Reading an antibody interface on a peptidoglycan-binding protein

Our target is a peptidoglycan-binding protein from Thermomonosporaceae, or possibly one domain of it. The site we are looking at is built from helices and their neighbouring loops.

Here is the target sequence: MRLEQRFAETALRAGGIRWRSTGGCSDRTVRTCTSFEGVRWGTIKGVIDFAESSGCEITITGGTERGHAPGTYSHANGYKLDIAPGRCVDAAIKRYPSAGTRGDGARLYRSPDGTVFAREKDHWDITFR

And here is the starting binder, an antibody Fv: VH: QVQLQESGPGLVKPSETLSLTCTVSGFSVTQGFWHWVRQAPGKGLEWLGVISFSGRITYNTPFTSRLTISVDTSKNQFSLKLSSVTAADTAVYYCARRQVLSLDHWGQGTLVTVSS VL: EIVLTQSPDFQSVTPKEKVTITCRASQSVGILLHWYQQKPDQSPKLLIKHRSTLDSGIPSRFSGSGSGTDFTLTINSLEAEDAATYYCQQSVLWPVTFGQGTKLEIK

The two are predicted to dock like this:
Amino acid sequence: MRLEQRFAETALRAGGIRWRSTGGCSDRTVRTCTSFEGVRWGTIKGVIDFAESSGCEITITGGTERGHAPGTYSHANGYKLDIAPGRCVDAAIKRYPSAGTRGDGARLYRSPDGTVFAREKDHWDITFR
Amino acid sequence: QVQLQESGPGLVKPSETLSLTCTVSGFSVTQGFWHWVRQAPGKGLEWLGVISFSGRITYNTPFTSRLTISVDTSKNQFSLKLSSVTAADTAVYYCARRQVLSLDHWGQGTLVTVSS
Amino acid sequence: EIVLTQSPDFQSVTPKEKVTITCRASQSVGILLHWYQQKPDQSPKLLIKHRSTLDSGIPSRFSGSGSGTDFTLTINSLEAEDAATYYCQQSVLWPVTFGQGTKLEIK
């Protein structure tokens, strides 16, 4: 199930999740925005579940907006969210088993439900399947 | 598995403070959302308030002046205090956990009667 | 505040019949509408979350449908053990609110 921007925002607020963009916007067609238009409900449930299970404050920095890598399980297809790093988030993710290193050098961690966390330069790239 | 159990006095005098504790097992009270809900005899469910994993508290509007929700992380408990009670506060009090926006675990409930 | 209005308040039902209960929200809740069953002298039990997902261990005769403001709980073939009060609940806005309840009794 794919969500409209307003509903995704409603669910994220109800889940205590924050978001921000470098452009201060939510337009899917703008790469500096943070958009949730067309995001999967499973992806939004997944980030809410991660926040609750980790006890961390979560800030989303990337969603379905342009400027991300293509693919089946991509940002554009609503499978990925980027979140800000931080002491709580980093520690919580690193308690999951290492899943190796992606071709670009990002370290990977996998939760029991199959969610994959990739440590990139300034954020965590999370894939919710 | 997650279990919740309410405890506290079953009888409280009018104008005094009702005090209840929810003991949580199988999950950390520092994670998730922890709710209080009550049900007057023969009536429906009434939401009282919540404390979140970030420590943020929200009270239902009629209770904002009388209700305090708190957490004791060392005992894995969260608590409710309702001041200046009247007979209208007689109810079964439930604690509940929220998981992904639904209340998936509830305590057994404890009846609190407000009487002279 | 989002008001949830259930219909009917009470229904006398026969085993094996199909039963529907409705919940109407005063404003859109998308799919963030949940259903609880409360049997006499018991705490509420989550039946259906997020409009249509059955909670673990809930029999498949229960289903949820709708979206926005209009929601339906369906019991496809009623069992005697389904005699209970049913509540809908929204999780879109604080305060969390419940419907007034629908009591089902066996004829």

Every structure and outcome I describe is a computational prediction, judged at the binding interface, and nothing has been measured. Binder residues carry HC or LC, for heavy or light chain, and residues without those labels belong to the target. Numbering runs sequentially along each chain, not by an antibody scheme.

At the outset, the heavy chain gathers around target Glu52, which forms a salt bridge with HC Arg98, hydrogen-bonds to the backbone of HC Val100 and lies against HC Phe33 and HC Phe53. The light chain covers Met1, Thr10, Ala11 and Trp41. Each step modifies the best design so far, which I call the parent.

1. Carrying HC F53H + LC L32D, the design is predicted to be a far weaker binder than the parent. HC Phe53, in CDR-H2, rests on Ala51, Glu52 and Gly55, while LC Leu32, in CDR-L1, lies against Ala11 and Trp41. The variant cannot be placed reliably, so we have no new contacts to read. A carboxylate on that nonpolar patch is plausibly costly, but either substitution could be responsible. The parent stays.

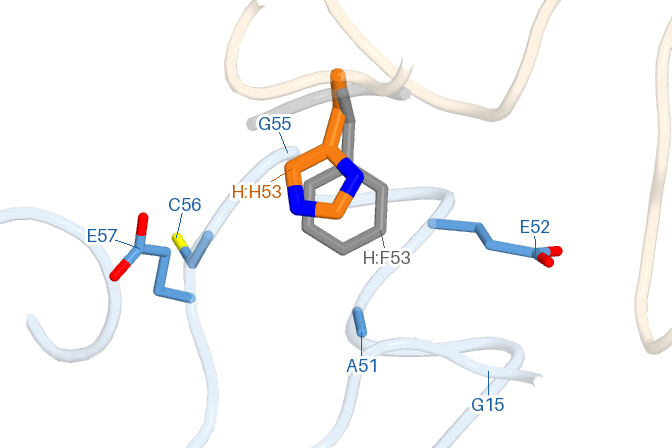
HC F53H is overlaid on the parent's pose near target Ala51, Glu52 and Gly55, with the old side chain gray, the new one orange and target residues blue. Throughout, dashed lines are the polar contacts of just the one model drawn; a bond that most other predictions lack is treated as absent in the text.

2. I'd call HC Q99D a big loser for predicted binding. In CDR-H3, HC Gln99 only grazes Asp49 and Glu52, and aspartate puts a negative charge close to both. Repulsion is the natural inference, and a new contact between HC Phe33 and Gly15 does not make up for it. We keep the glutamine.

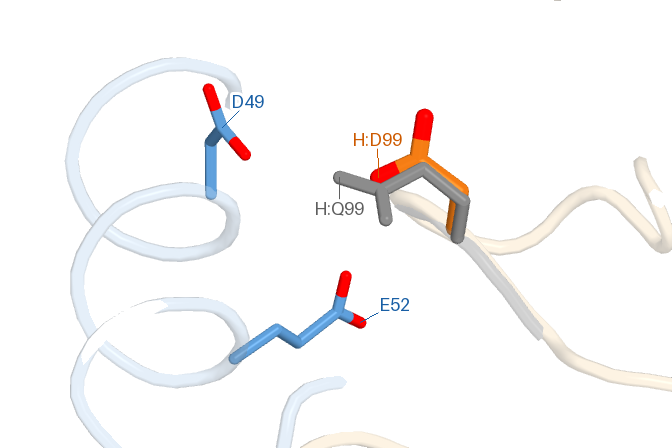
HC Q99D is shown with target Asp49 and Glu52.

3. Given LC V92R, the model expects diminished binding. LC Val92, in CDR-L3, sits against Thr10, and so does the arginine, so the contacts don't explain the loss. A long, charged side chain may simply be harder to accommodate here. The parent is unchanged.

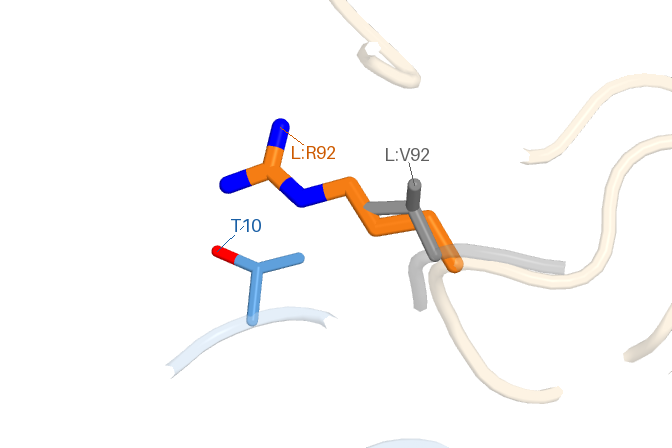
LC V92R appears beside target Thr10.

4. With HC Q31K in place, modelled binding is stronger than for the parent. HC Gln31, in CDR-H1, touches Ser53 and hydrogen-bonds to its backbone. Lysine gives up that bond but stretches along Ser53, Ser54 and Gly55. The broader contact may be what helps, and a positive charge may suit this acidic neighbourhood. This design becomes the parent.

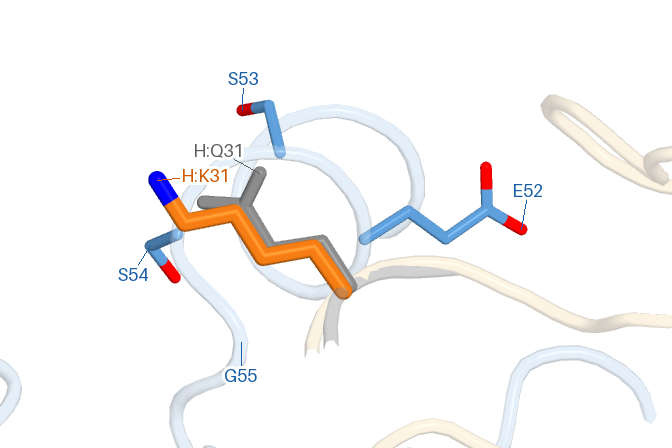
HC Q31K is shown with target Glu52, Ser53, Ser54 and Gly55.

5. For binding to the target, HC F33Y + LC V92A is predicted to be beneficial. In CDR-H1, HC Tyr33 keeps the contact with Glu52 and adds a hydrogen bond to the Gly15 backbone, something phenylalanine has no hydroxyl to do. LC Ala92 draws back from Thr10, only brushing it and Ala14, and HC Gln99 loses a hydrogen bond it makes to Asp49 in the parent. The tyrosine is an appealing explanation, but I can't divide the credit. Both substitutions go forward.

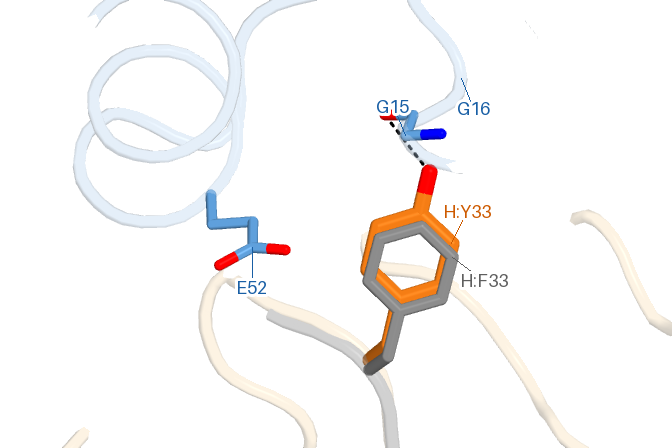
HC F33Y appears with target Gly15, Gly16 and Glu52.

6. The flag on HC K31L + LC G30F is a predicted affinity gain. HC Leu31 keeps the lysine's contact with Ser53 but lets go of Ser54. In CDR-L1, where LC Gly30 hardly reaches Phe7, the new ring nestles against Leu3, Phe7 and Trp41. HC Phe53 also picks up contact with Glu52. Covering that hydrophobic patch is a plausible source of the gain, though neither change is tested alone. Both join the parent.

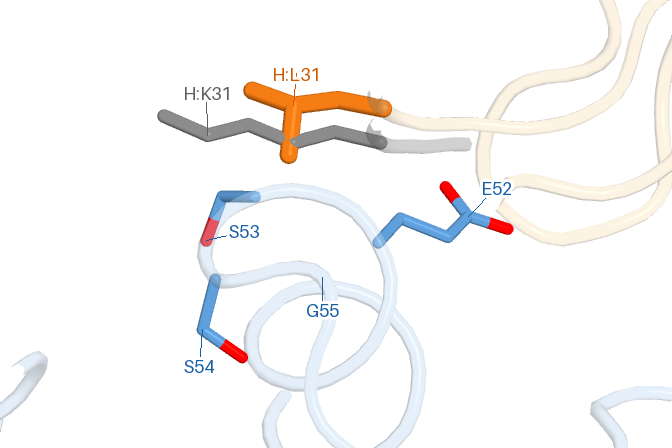
HC K31L is shown alongside target Glu52, Ser53, Ser54 and Gly55.

7. Carrying HC V100Y + LC H50V, the design is expected to bind more weakly than the parent. HC Val100, in CDR-H3, fits against Lys45, Ile48 and Asp49 on a target helix. Tyrosine retains Asp49 and the backbone hydrogen bond to Glu52 but loses Lys45 and Ile48, and HC Leu31 leaves Ser53. In CDR-L2, LC Val50 touches Trp41 as the histidine does. I suspect the tyrosine is too bulky, although the pairing leaves that open. We keep neither.

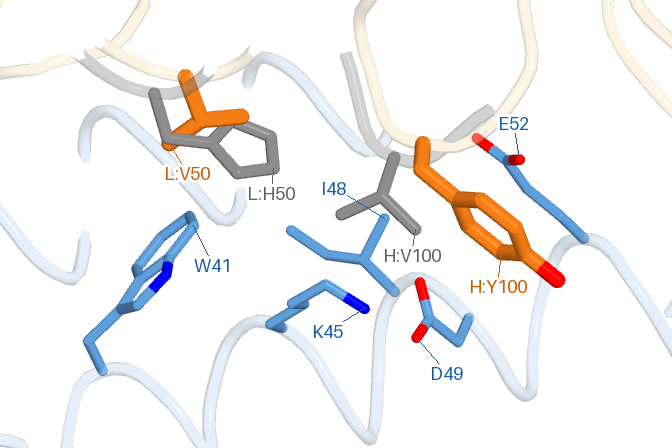
HC V100Y + LC H50V is shown with target Trp41, Lys45, Ile48, Asp49 and Glu52.

8. I'd call HC Y33K a loser for computed binding. The tyrosine's hydrogen bond to Gly15 and its contact with Glu52 both disappear, and lysine merely skims Ala14, Gly15 and Gly16. LC Phe30 also loses Trp41. This single substitution suggests that the ring provides a fit that positive charge can't replace, even near a glutamate. The tyrosine stays.

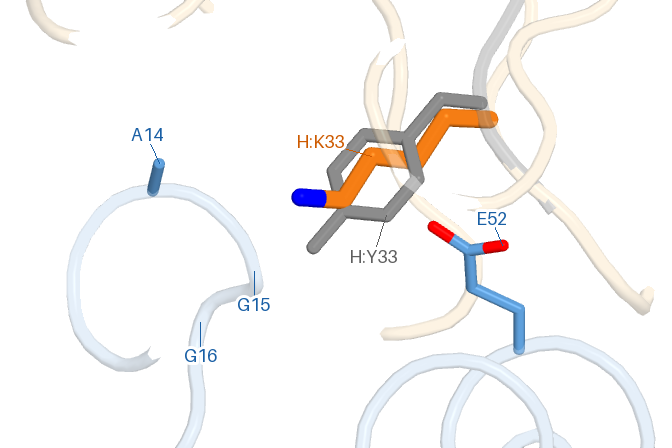
HC Y33K appears with target Ala14, Gly15, Gly16 and Glu52.

9. Given HC F53Y + HC R98S, the model expects essentially unaltered binding. HC Tyr53 holds Ala51, Glu52 and Gly55, dropping the parent's contact with Cys56. In CDR-H3, HC Ser98 forfeits the arginine's salt bridge to Glu52 and hydrogen bond to the Ala14 backbone. Meanwhile, LC Trp94 gains a hydrogen bond to that backbone, and HC Gln99 gains one to Asp49, which may compensate. We stay with the parent.

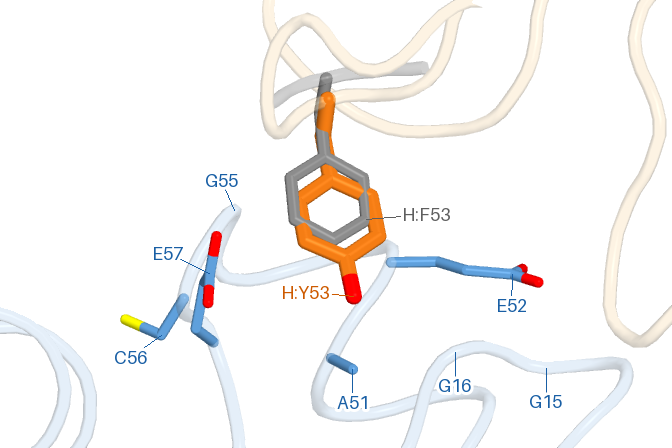
HC F53Y is shown with target Ala51, Glu52, Gly55 and Cys56.

10. With HC L101K + LC S91N in place, predicted binding is far weaker than for the parent. HC Leu101, in CDR-H3, leans on Ala14, which LC Ser91, in CDR-L3, scarcely reaches. No dependable bound arrangement emerges for the variant. Burying a charge against alanine's methyl group would be expensive, though the larger asparagine might also crowd the spot. Neither is kept.

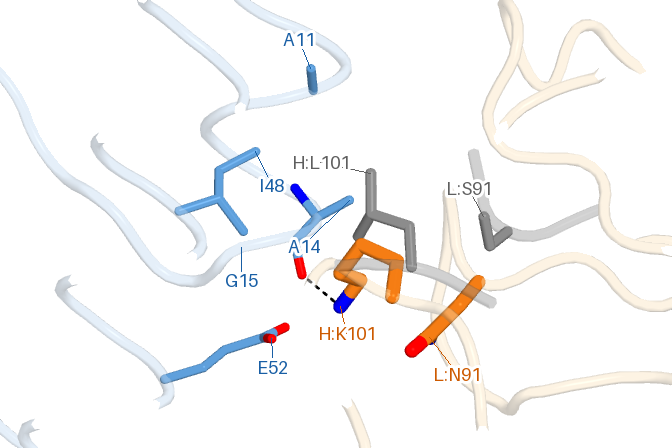
HC L101K + LC S91N appears with target Ala11, Ala14, Gly15, Ile48 and Glu52.

11. For binding to the target, HC Y33F + HC F53I is computed to be harmful. HC Phe33 still meets Glu52 but lacks the hydrogen bond to Gly15. HC Ile53 keeps Gly55 while losing Ala51, Glu52 and Cys56, perhaps because a branched side chain can't spread like a flat ring. Either loss could matter, and the new contact of HC Leu101 with Ile48 doesn't offset them. The parent stands.

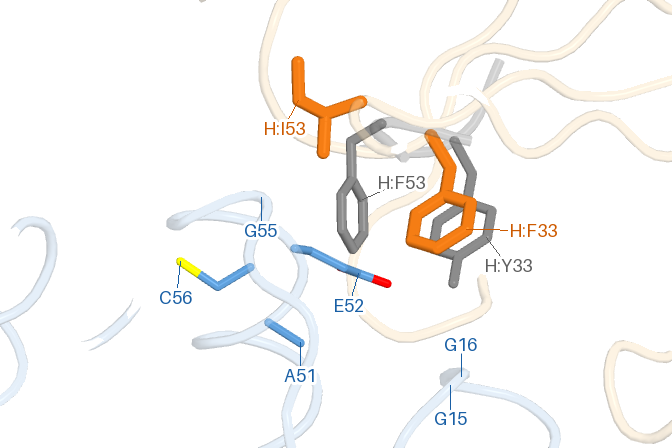
HC Y33F + HC F53I is shown with target Gly15, Ala51, Glu52, Gly55 and Cys56.

12. The flag on LC I31W is little or no change in predicted affinity. LC Ile31, in CDR-L1, touches Met1 and Trp41, and tryptophan adds Phe7. Next door, though, LC Phe30 trades Leu3 and Trp41 for Arg6 and Thr10, while HC Leu101 gains Ala11. The neighbouring rings may be competing for the same surface. We retain the isoleucine.

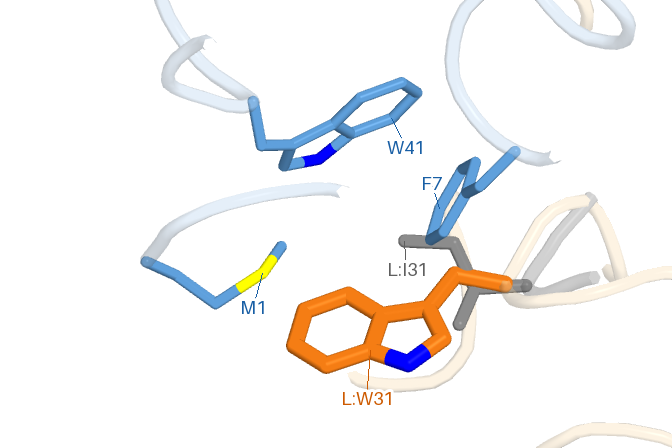
LC I31W appears beside target Met1, Phe7 and Trp41.

13. Carrying HC Y33D + HC F53W, the design is modelled as a weaker binder than the parent. HC Asp33 loses the tyrosine's contacts with Gly15 and Glu52 and sets a negative charge near that glutamate. HC Trp53 still covers Ala51, Glu52 and Gly55 and now hydrogen-bonds to the Cys56 backbone, and HC Leu101 gains Ala11. The aspartate looks the likelier cause, but the tryptophan's own effect is unknown. Neither goes forward.

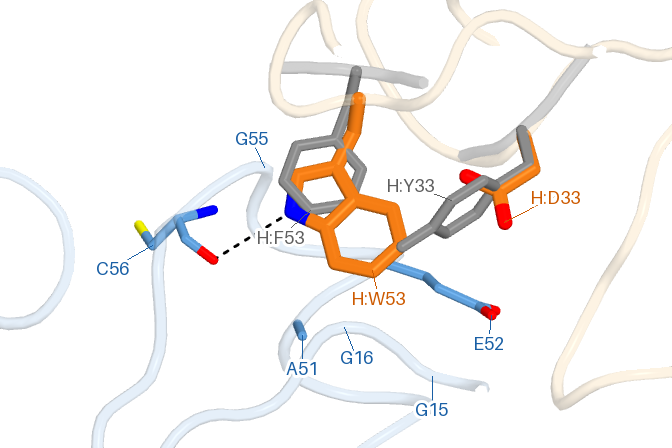
HC Y33D + HC F53W is shown with target Gly15, Ala51, Glu52, Gly55 and Cys56.

14. I'd call HC L31D + HC V100R a loser by a wide margin for predicted binding. HC Arg100 forms a salt bridge with Asp49 and keeps the backbone bond to Glu52, yet abandons Lys45 and Ile48. HC Asp31 exchanges the leucine's hold on Ser53 for glancing contact with Glu52, Ser53 and Ser54. HC Leu101 gains Ile48, but HC Tyr33 loses its bond to Gly15 and HC Phe53 loses Glu52. Apparently a salt bridge can't repay so much disturbed fit. The parent stays.

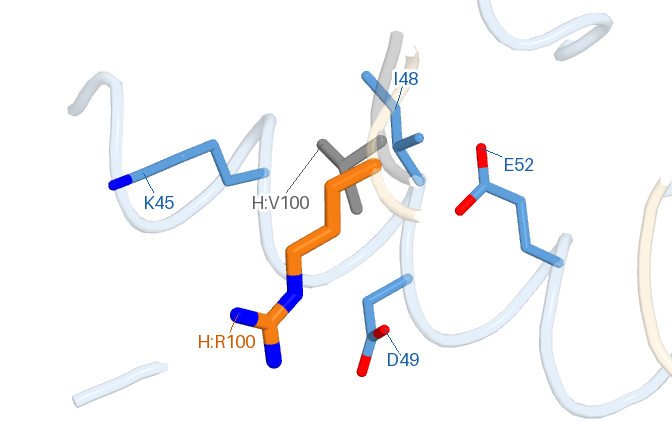
HC V100R appears with target Lys45, Ile48, Asp49 and Glu52.

15. Given HC V100H + LC F30L, the model expects greatly diminished binding. HC His100 hydrogen-bonds to Asp49 and keeps the backbone bond to Glu52, but it too loses Lys45 and Ile48. LC Leu30 holds Phe7 without reaching Leu3 or Trp41. Although LC His50 gains Lys45, HC Leu31 leaves Ser53, and HC Tyr33 and HC Phe53 both come off Glu52. Both chains seem to loosen their grip, and we keep neither substitution.

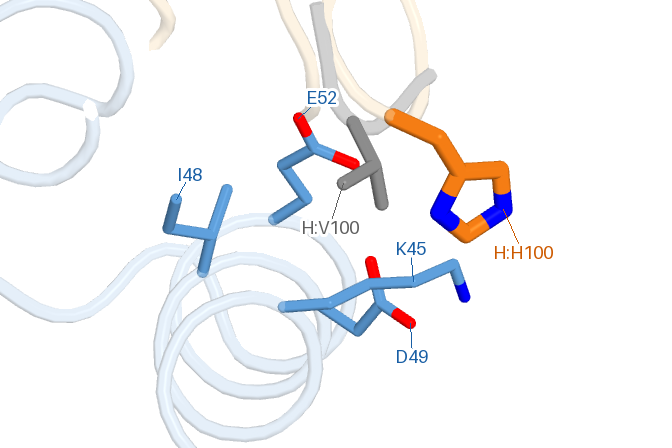
HC V100H is shown with target Lys45, Ile48, Asp49 and Glu52.

The best design overall is the one from step 6. Relative to the start it carries HC Q31L + HC F33Y + LC G30F + LC V92A, and it is predicted to bind far better, with a confidently modelled interface.

Here is its sequence: VH: QVQLQESGPGLVKPSETLSLTCTVSGFSVTLGYWHWVRQAPGKGLEWLGVISFSGRITYNTPFTSRLTISVDTSKNQFSLKLSSVTAADTAVYYCARRQVLSLDHWGQGTLVTVSS VL: EIVLTQSPDFQSVTPKEKVTITCRASQSVFILLHWYQQKPDQSPKLLIKHRSTLDSGIPSRFSGSGSGTDFTLTINSLEAEDAATYYCQQSALWPVTFGQGTKLEIK

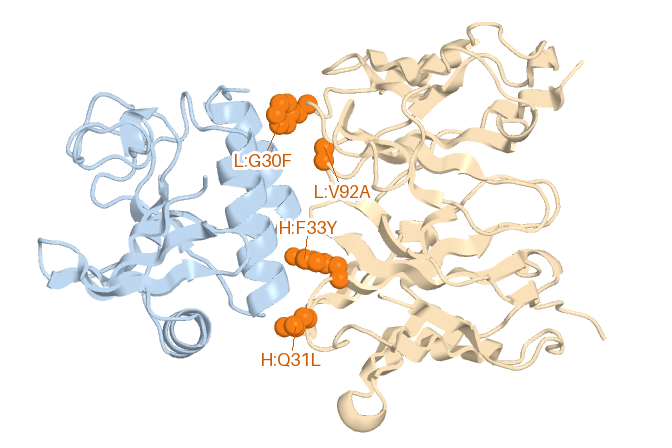
The whole final complex is shown with the target pale blue, the binder pale orange and side chains that differ from the start as orange spheres.

So what does this target want? Remembering that many substitutions come in pairs, I'd say the predictions favor aromatic rings around target Glu52: HC Tyr33, which also reaches the Gly15 backbone, and HC Phe53, where tyrosine may serve too. They favor compact HC Val100 against Lys45 and Ile48, and nonpolar HC Leu101 against Ala14. HC Arg98 supplies a salt bridge, though it appears dispensable alongside HC F53Y, and lysine or leucine looks acceptable at HC position 31.

On the light chain, they favor hydrophobic cover around target Phe7 and Trp41, from LC Phe30, LC Ile31 and LC Leu32, with nothing gained from tryptophan at LC position 31. A small side chain seems to suit LC position 92.

They argue against acidic residues near Asp49 and Glu52, charges on the nonpolar contacts, and bulky replacements for HC Val100. Above all, the predictions favor keeping a close fit over trading it for a new salt bridge or hydrogen bond.